# Designing a nanobody against an integron gene cassette protein

The target is a bacterial integron gene cassette protein.

Target sequence: MSSHLALIERSNGKDLKRVEVQLTFTESSPGRHHWRGEFLSPSAAGILPNERLSLTLATGEKGTIRVRETHFNSRTPDATLIHFTGMGPLA

Starting nanobody, numbered sequentially along the chain: EVQLVESGGGLVQPGRSLTLSCAASGSIDDEDIYGWYRQAPGKQRELVAAIVDGLIEYADSVKGRFTISRDNAKNSIYLQMNSLRPEDTALYYCARLDLDPGGRFYWGQGTQVTVSS

In silico complex, binder last:
Amino acid sequence: MSSHLALIERSNGKDLKRVEVQLTFTESSPGRHHWRGEFLSPSAAGILPNERLSLTLATGEKGTIRVRETHFNSRTPDATLIHFTGMGPLA
Amino acid sequence: EVQLVESGGGLVQPGRSLTLSCAASGSIDDEDIYGWYRQAPGKQRELVAAIVDGLIEYADSVKGRFTISRDNAKNSIYLQMNSLRPEDTALYYCARLDLDPGGRFYWGQGTQVTVSS
């Protein structure tokens, strides 16, 4: 798992968030890449499971992500942990 | 339109240090990602370090040797490069990844860093 700076954009194209994302890359067979990750979102953003988001890394690489789980912690009510998987390449 | 101007490059011996500076002609927005990138001859441009607000990312190859910092009062981003190696030789660019319009890069002109005996 590696830390990256990223911009996250919702499907409407107007809600941009700068976040630190944790990424994990795996190669299940030669040429087959899977990636997943997590980031903290403001809880008020209301990101939902199965939502598709656009991701742009500080490297300039872009990808699409699908939200898999959201985890709210009442001790830190302003932030929600978002778990996602990559849809297609990150390039 | 914001312009970025790099300075501080030069020829140095291995093991020495350099500080690169990046001056923005317009206001620096705390919500934009600013970074240092480098391109060595025959290679693709790569991220060296990036900063947004209080969050920082370094390339693995420079962790522990390079430090990015930001001075909002001077509209400037800095790269302190310590323990320089010949493989750090590259053209170094400052860039802004702009939230408006949705992830567009604005590049500086670059400053050359050459590490050689």

All structures and binding outcomes here are computed predictions, not measurements.

## CDR2 and CDR3 against the target's strands

Round 1 makes V52W and L55Q in the binder's CDR2. Both original residues rest on target L5, and V52 also meets target R18. The variant scores below the starting design and is dropped. It has no reliable binding pose; crowding by tryptophan or loss of leucine's nonpolar contact could be responsible.

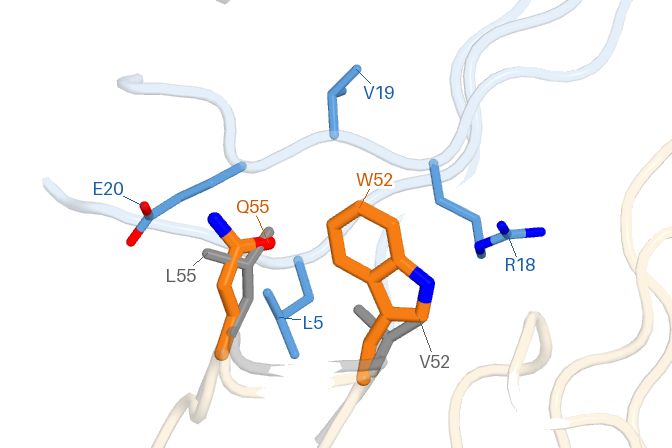
V52W and L55Q near target L5, R18, V19 and E20, with old side chains gray, new ones orange and target residues blue. Throughout, dashed lines are the polar contacts of just the one model drawn; some don't hold up in repeat predictions, and the text doesn't count them.

Round 2 makes G103A in CDR3, where glycine only grazes target L7 and K62. This brings a predicted gain and is kept. Alanine contacts target T56, and its backbone hydrogen-bonds to target K62, although binder L99 leaves target L16. The added methyl group probably fills a small gap.

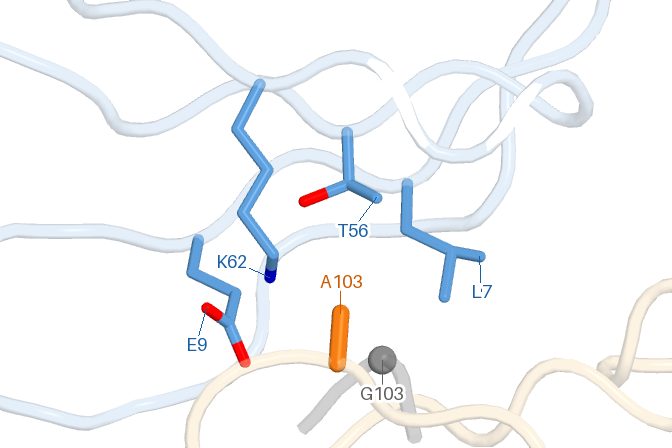
G103A beside target L7, E9, T56 and K62.

Round 3 pairs V52E with D53Y. The valine touches target L5 and R18, and the aspartate forms a salt bridge with that arginine. A large predicted loss follows, with no dependable pose. Placing charge beside leucine and removing the salt bridge may both hurt.

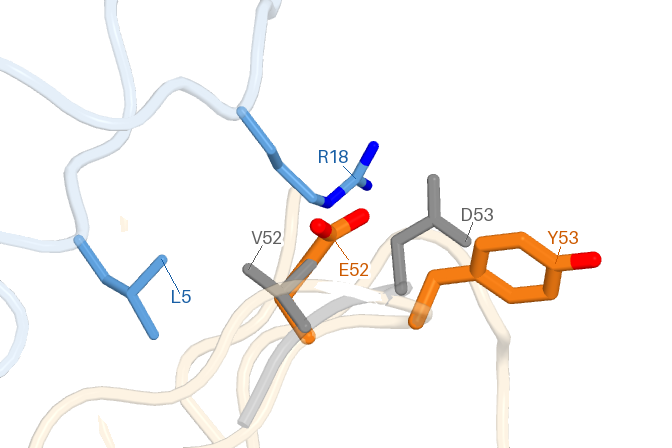
V52E and D53Y near target L5 and R18.

## Around the strand from target H4 to E9

Round 4 combines I33F in CDR1 with F105N in CDR3. The isoleucine lies across target L5, A6 and L7, and the phenylalanine covers target G60. The pair scores far below the best design so far and cannot be placed reliably. One edit may overfill a snug site while the other gives up nonpolar surface.

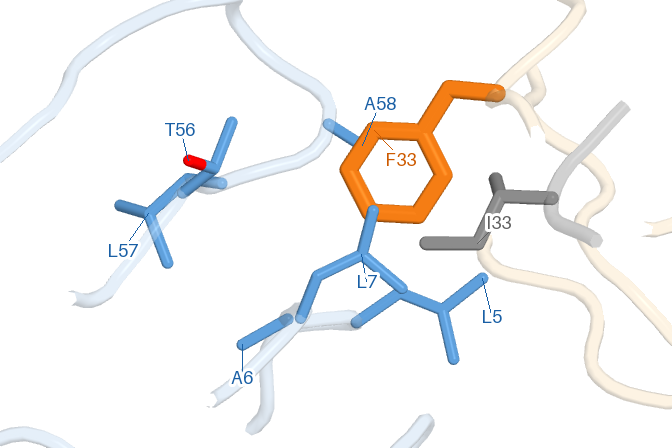
I33F among target L5, A6, L7 and A58.

Round 5 makes E31D in CDR1 and E57W in CDR2. Binder E31 forms a salt bridge with target K17 and touches R18; binder E57 lies against target H4 and L5, hydrogen-bonding to the latter's backbone. These edits are expected to reduce affinity sharply. No clear pose emerges, but aspartate has less reach, and tryptophan cannot replace a carboxylate as a hydrogen-bond acceptor.

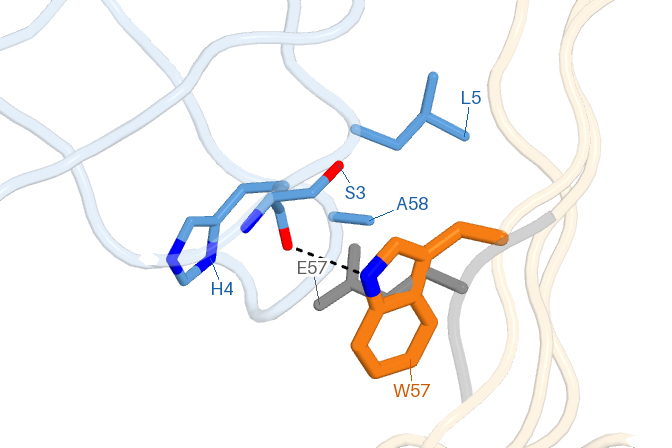
E57W near target S3, H4, L5 and A58.

Round 6 introduces D98Q and P101G in CDR3, at residues that skim target L7 and E9, respectively. The variant scores above the best design so far, and both edits stay. Neither new residue makes a substantial contact. Binder E31 and D53 gain packing against target K17 and R18, while binder G102 loses a backbone hydrogen bond to target E9. The benefit may be indirect, through loop shape or charge.

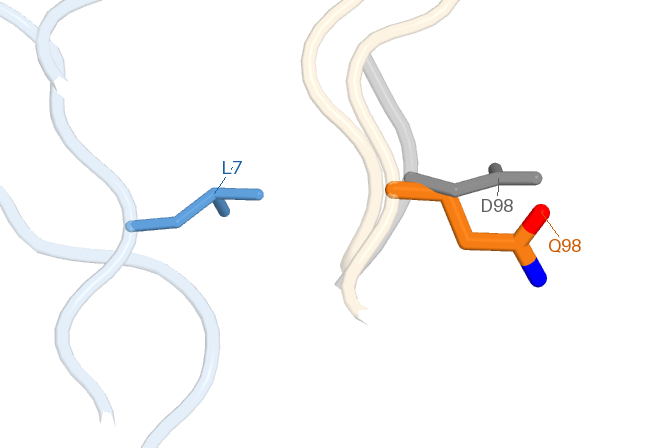
D98Q beside target L7.

## Around target T56 and A58

Round 7 tries E31Y with A103Y. The glutamate contacts target K17 and R18; the alanine touches target T56 and makes backbone hydrogen bonds to E9 and K62. The predicted loss is large. Binder Y31 trades the K17 salt bridge for a backbone hydrogen bond to target R18. Binder Y103 covers target T56, G60 and K62 but loses both hydrogen bonds. Binder I33 and L97 also lose packing, suggesting that added bulk shifts the nanobody.

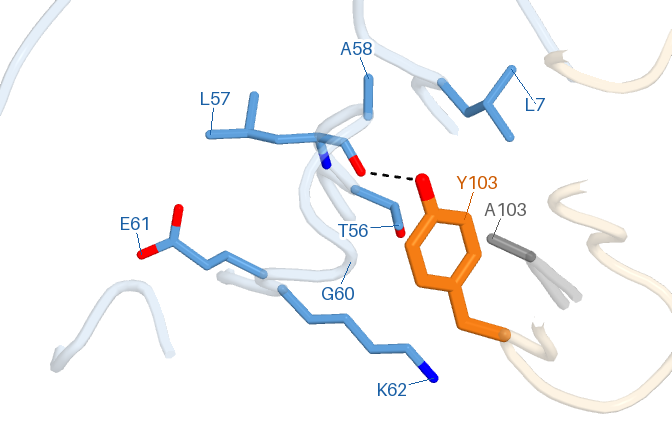
A103Y near target T56, G60 and K62.

In round 8, A103Y accompanies L99D, which replaces a CDR3 leucine lying against target L7, E9 and K17. This pair scores far below the best design so far. Aspartate forms a salt bridge with target K17 but approaches the negatively charged E9, and tyrosine meets target L7, E9 and T56. Binder I33 again leaves target L5 and A6. Repulsion and crowding are both plausible causes.

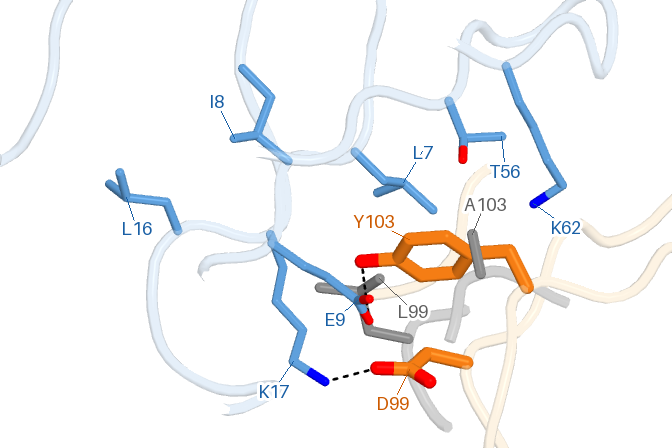
A103Y and L99D among target L7, E9, K17 and T56.

Round 9 makes A50M in CDR2, where alanine lightly brushes target L5 and A58. Predicted affinity falls steeply, and no convincing pose remains. Light contact need not mean spare room: methionine is probably too long here.

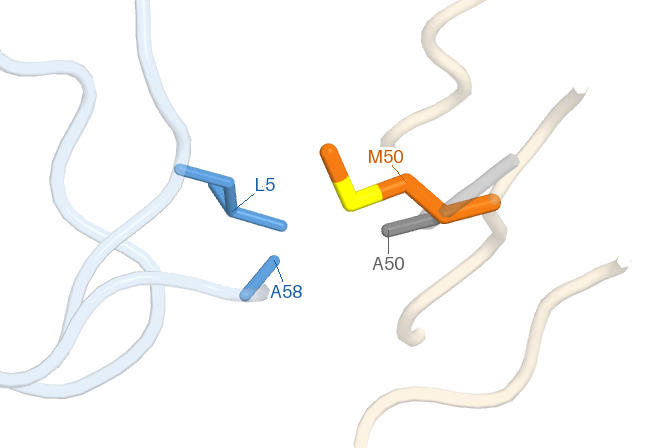
A50M beside target L5 and A58.

## Around target L16 and R18

Round 10 combines V52S with A103P. The valine contacts target L5 and R18, and the alanine contacts target T56, E9 and K62. The result is a predicted gain, and both are carried forward. Serine hydrogen-bonds to target R18 through side chain and backbone. Proline gives up alanine's backbone hydrogen bonds but nestles against target L7, L16 and T56. Binder I33 and L55 also reach target R18, while binder E31 loses its salt bridge. Either the new polar bonds or proline's compact ring could supply the benefit.

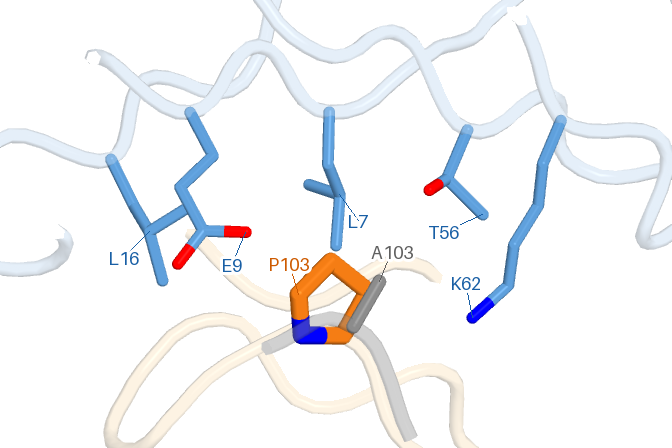
A103P near target L7, L16 and T56.

Round 11 makes S52W and I56M in CDR2, replacing the serine bonded to target R18 and an isoleucine that scarcely reaches target L5. A large predicted loss results. Methionine stays peripheral, while tryptophan loses the hydrogen bonds and takes over target L5, A6 and L7 from binder I33. Its ring apparently displaces a useful neighbor.

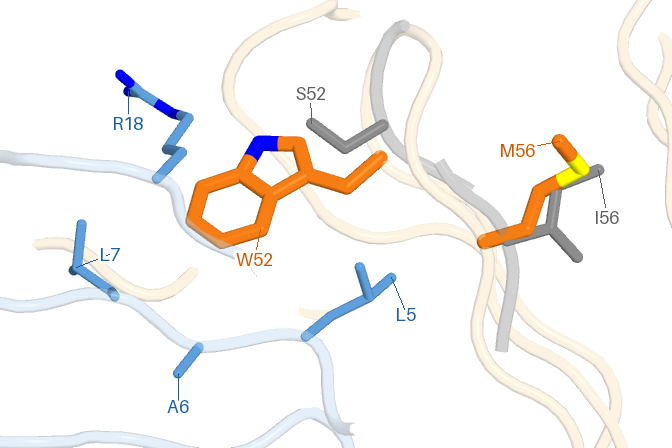
S52W and I56M with target L5, A6, L7 and R18.

Round 12 tests L99F, at a leucine now resting on target L7, L16 and K17. It scores below the best design so far. Phenylalanine keeps target L7 but turns toward I8, E9 and D15. Binder P103 loses packing and S52 its backbone hydrogen bond, so the ring seems to unsettle the surrounding fit.

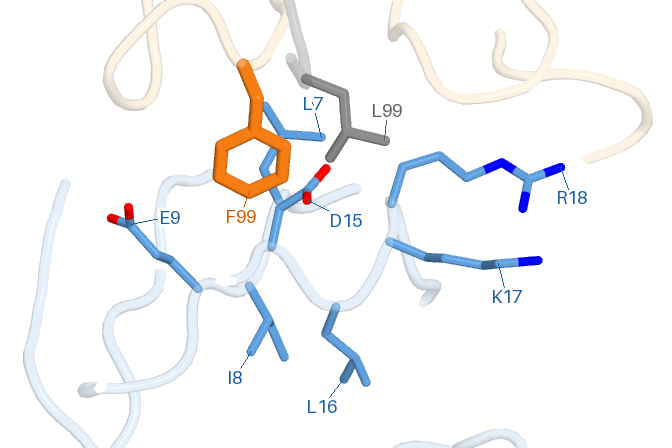
L99F among target L7, I8, E9, D15 and L16.

Round 13 makes E31Y alone; the glutamate now only grazes target L7 and R18. The edit is expected to reduce affinity. Tyrosine hardly reaches target R18, and the contacts do not explain the loss.

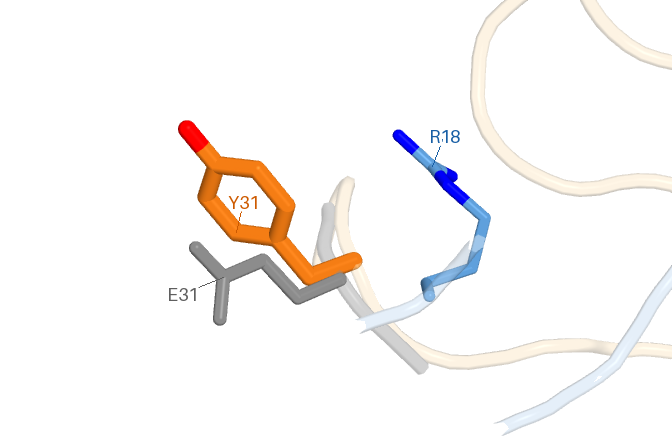
E31Y beside target R18.

## Both ends of the target's H4 to E9 strand and their neighbors

Round 14 pairs E57R with L99H. The glutamate hydrogen-bonds to target H4 and the L5 backbone, and the leucine touches target L7, L16 and K17. The variant scores far below the best design so far. Arginine makes neither bond, and histidine loses target K17. Swapping an acceptor for a donor at binder position 57 is a likely cost, though the edits are not separated.

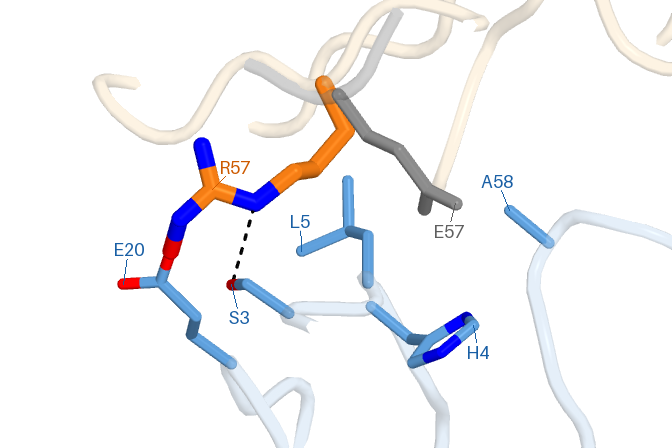
E57R near target S3, H4 and L5.

Round 15 combines A50G, at the alanine near target L5 and A58, with L99W, at the same CDR3 leucine. The predicted loss is again large. Glycine merely brushes target L5, and tropyophan's ring rests only against target E9. Binder S52 and P103 lose the same contacts as with L99F, suggesting another poorly fitting ring, though glycine may contribute.

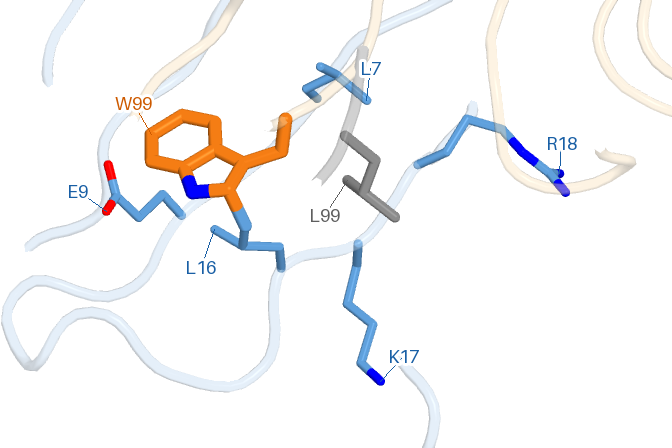
L99W among target L7, E9, L16 and K17.

Round 16 makes D53G, at an aspartate now only lightly touching target R18. This is expected to enhance affinity and is kept. The contacts are unchanged and offer no explanation; glycine may ease the CDR2 turn.

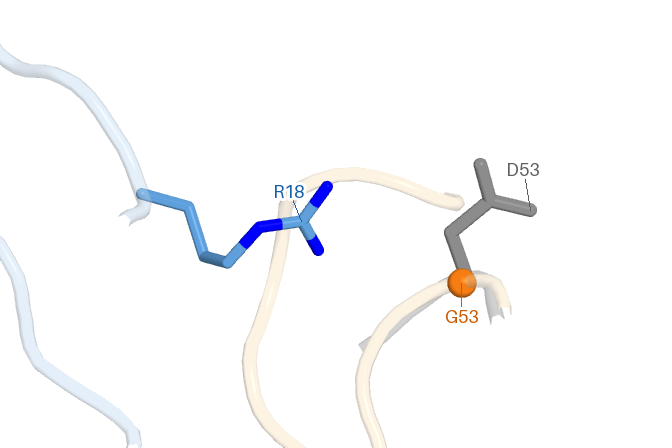
D53G beside target R18.

Round 17 makes P103H, replacing the proline against target L16 and T56. It scores below the best design so far. Histidine contacts target L7, I8 and E9 and hydrogen-bonds to D15 and T56, but leaves L16, while binder L99 loses target L7. The new bonds apparently fail to repay the disturbed packing.

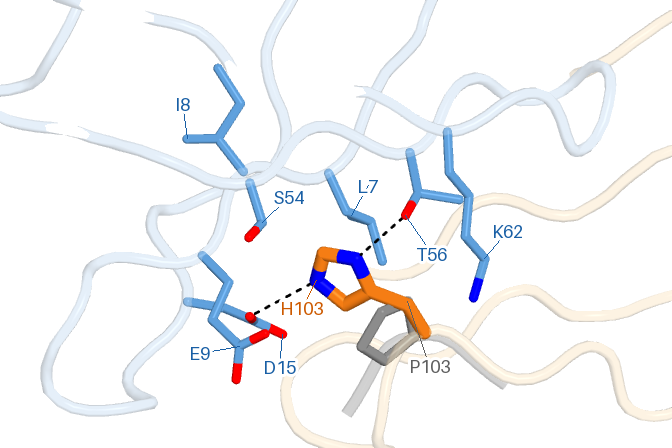
P103H near target L7, E9, D15 and T56.

## The whole interface

The best design overall comes from round 16. It carries V52S, D53G, D98Q, P101G and G103P, and scores far above the start, with a confidently modelled interface.

Final nanobody: EVQLVESGGGLVQPGRSLTLSCAASGSIDDEDIYGWYRQAPGKQRELVAAISGGLIEYADSVKGRFTISRDNAKNSIYLQMNSLRPEDTALYYCARLQLDGGPRFYWGQGTQVTVSS

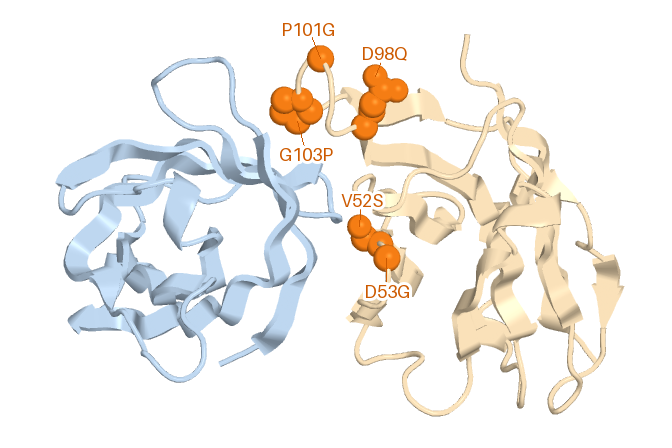
The final complex, with the target pale blue, the binder pale orange and side chains that differ from the start as orange spheres.

The predictions favor a binder that covers target L5, L7 and L16 with aliphatic side chains, supplied by I33, L55, L97 and L99. Polar anchors surround this patch: binder E57 bonds to target H4 and the L5 backbone, while binder S52 and the D30 backbone hold target R18. Binder Y37, L47 and F105 meet target A58 to G60, though none is tested alone.

Compact residues are favored at binder positions 50 (alanine), 52 (serine), 53 (glycine) and 103 (proline or alanine). The predictions argue against bulk at 50, 52 and 103, aromatic rings at 31 and 99, and, on the evidence of paired edits, replacing I33 or E57 or placing negative charge beside target E9. New contacts appear to help little when they displace the central nonpolar packing.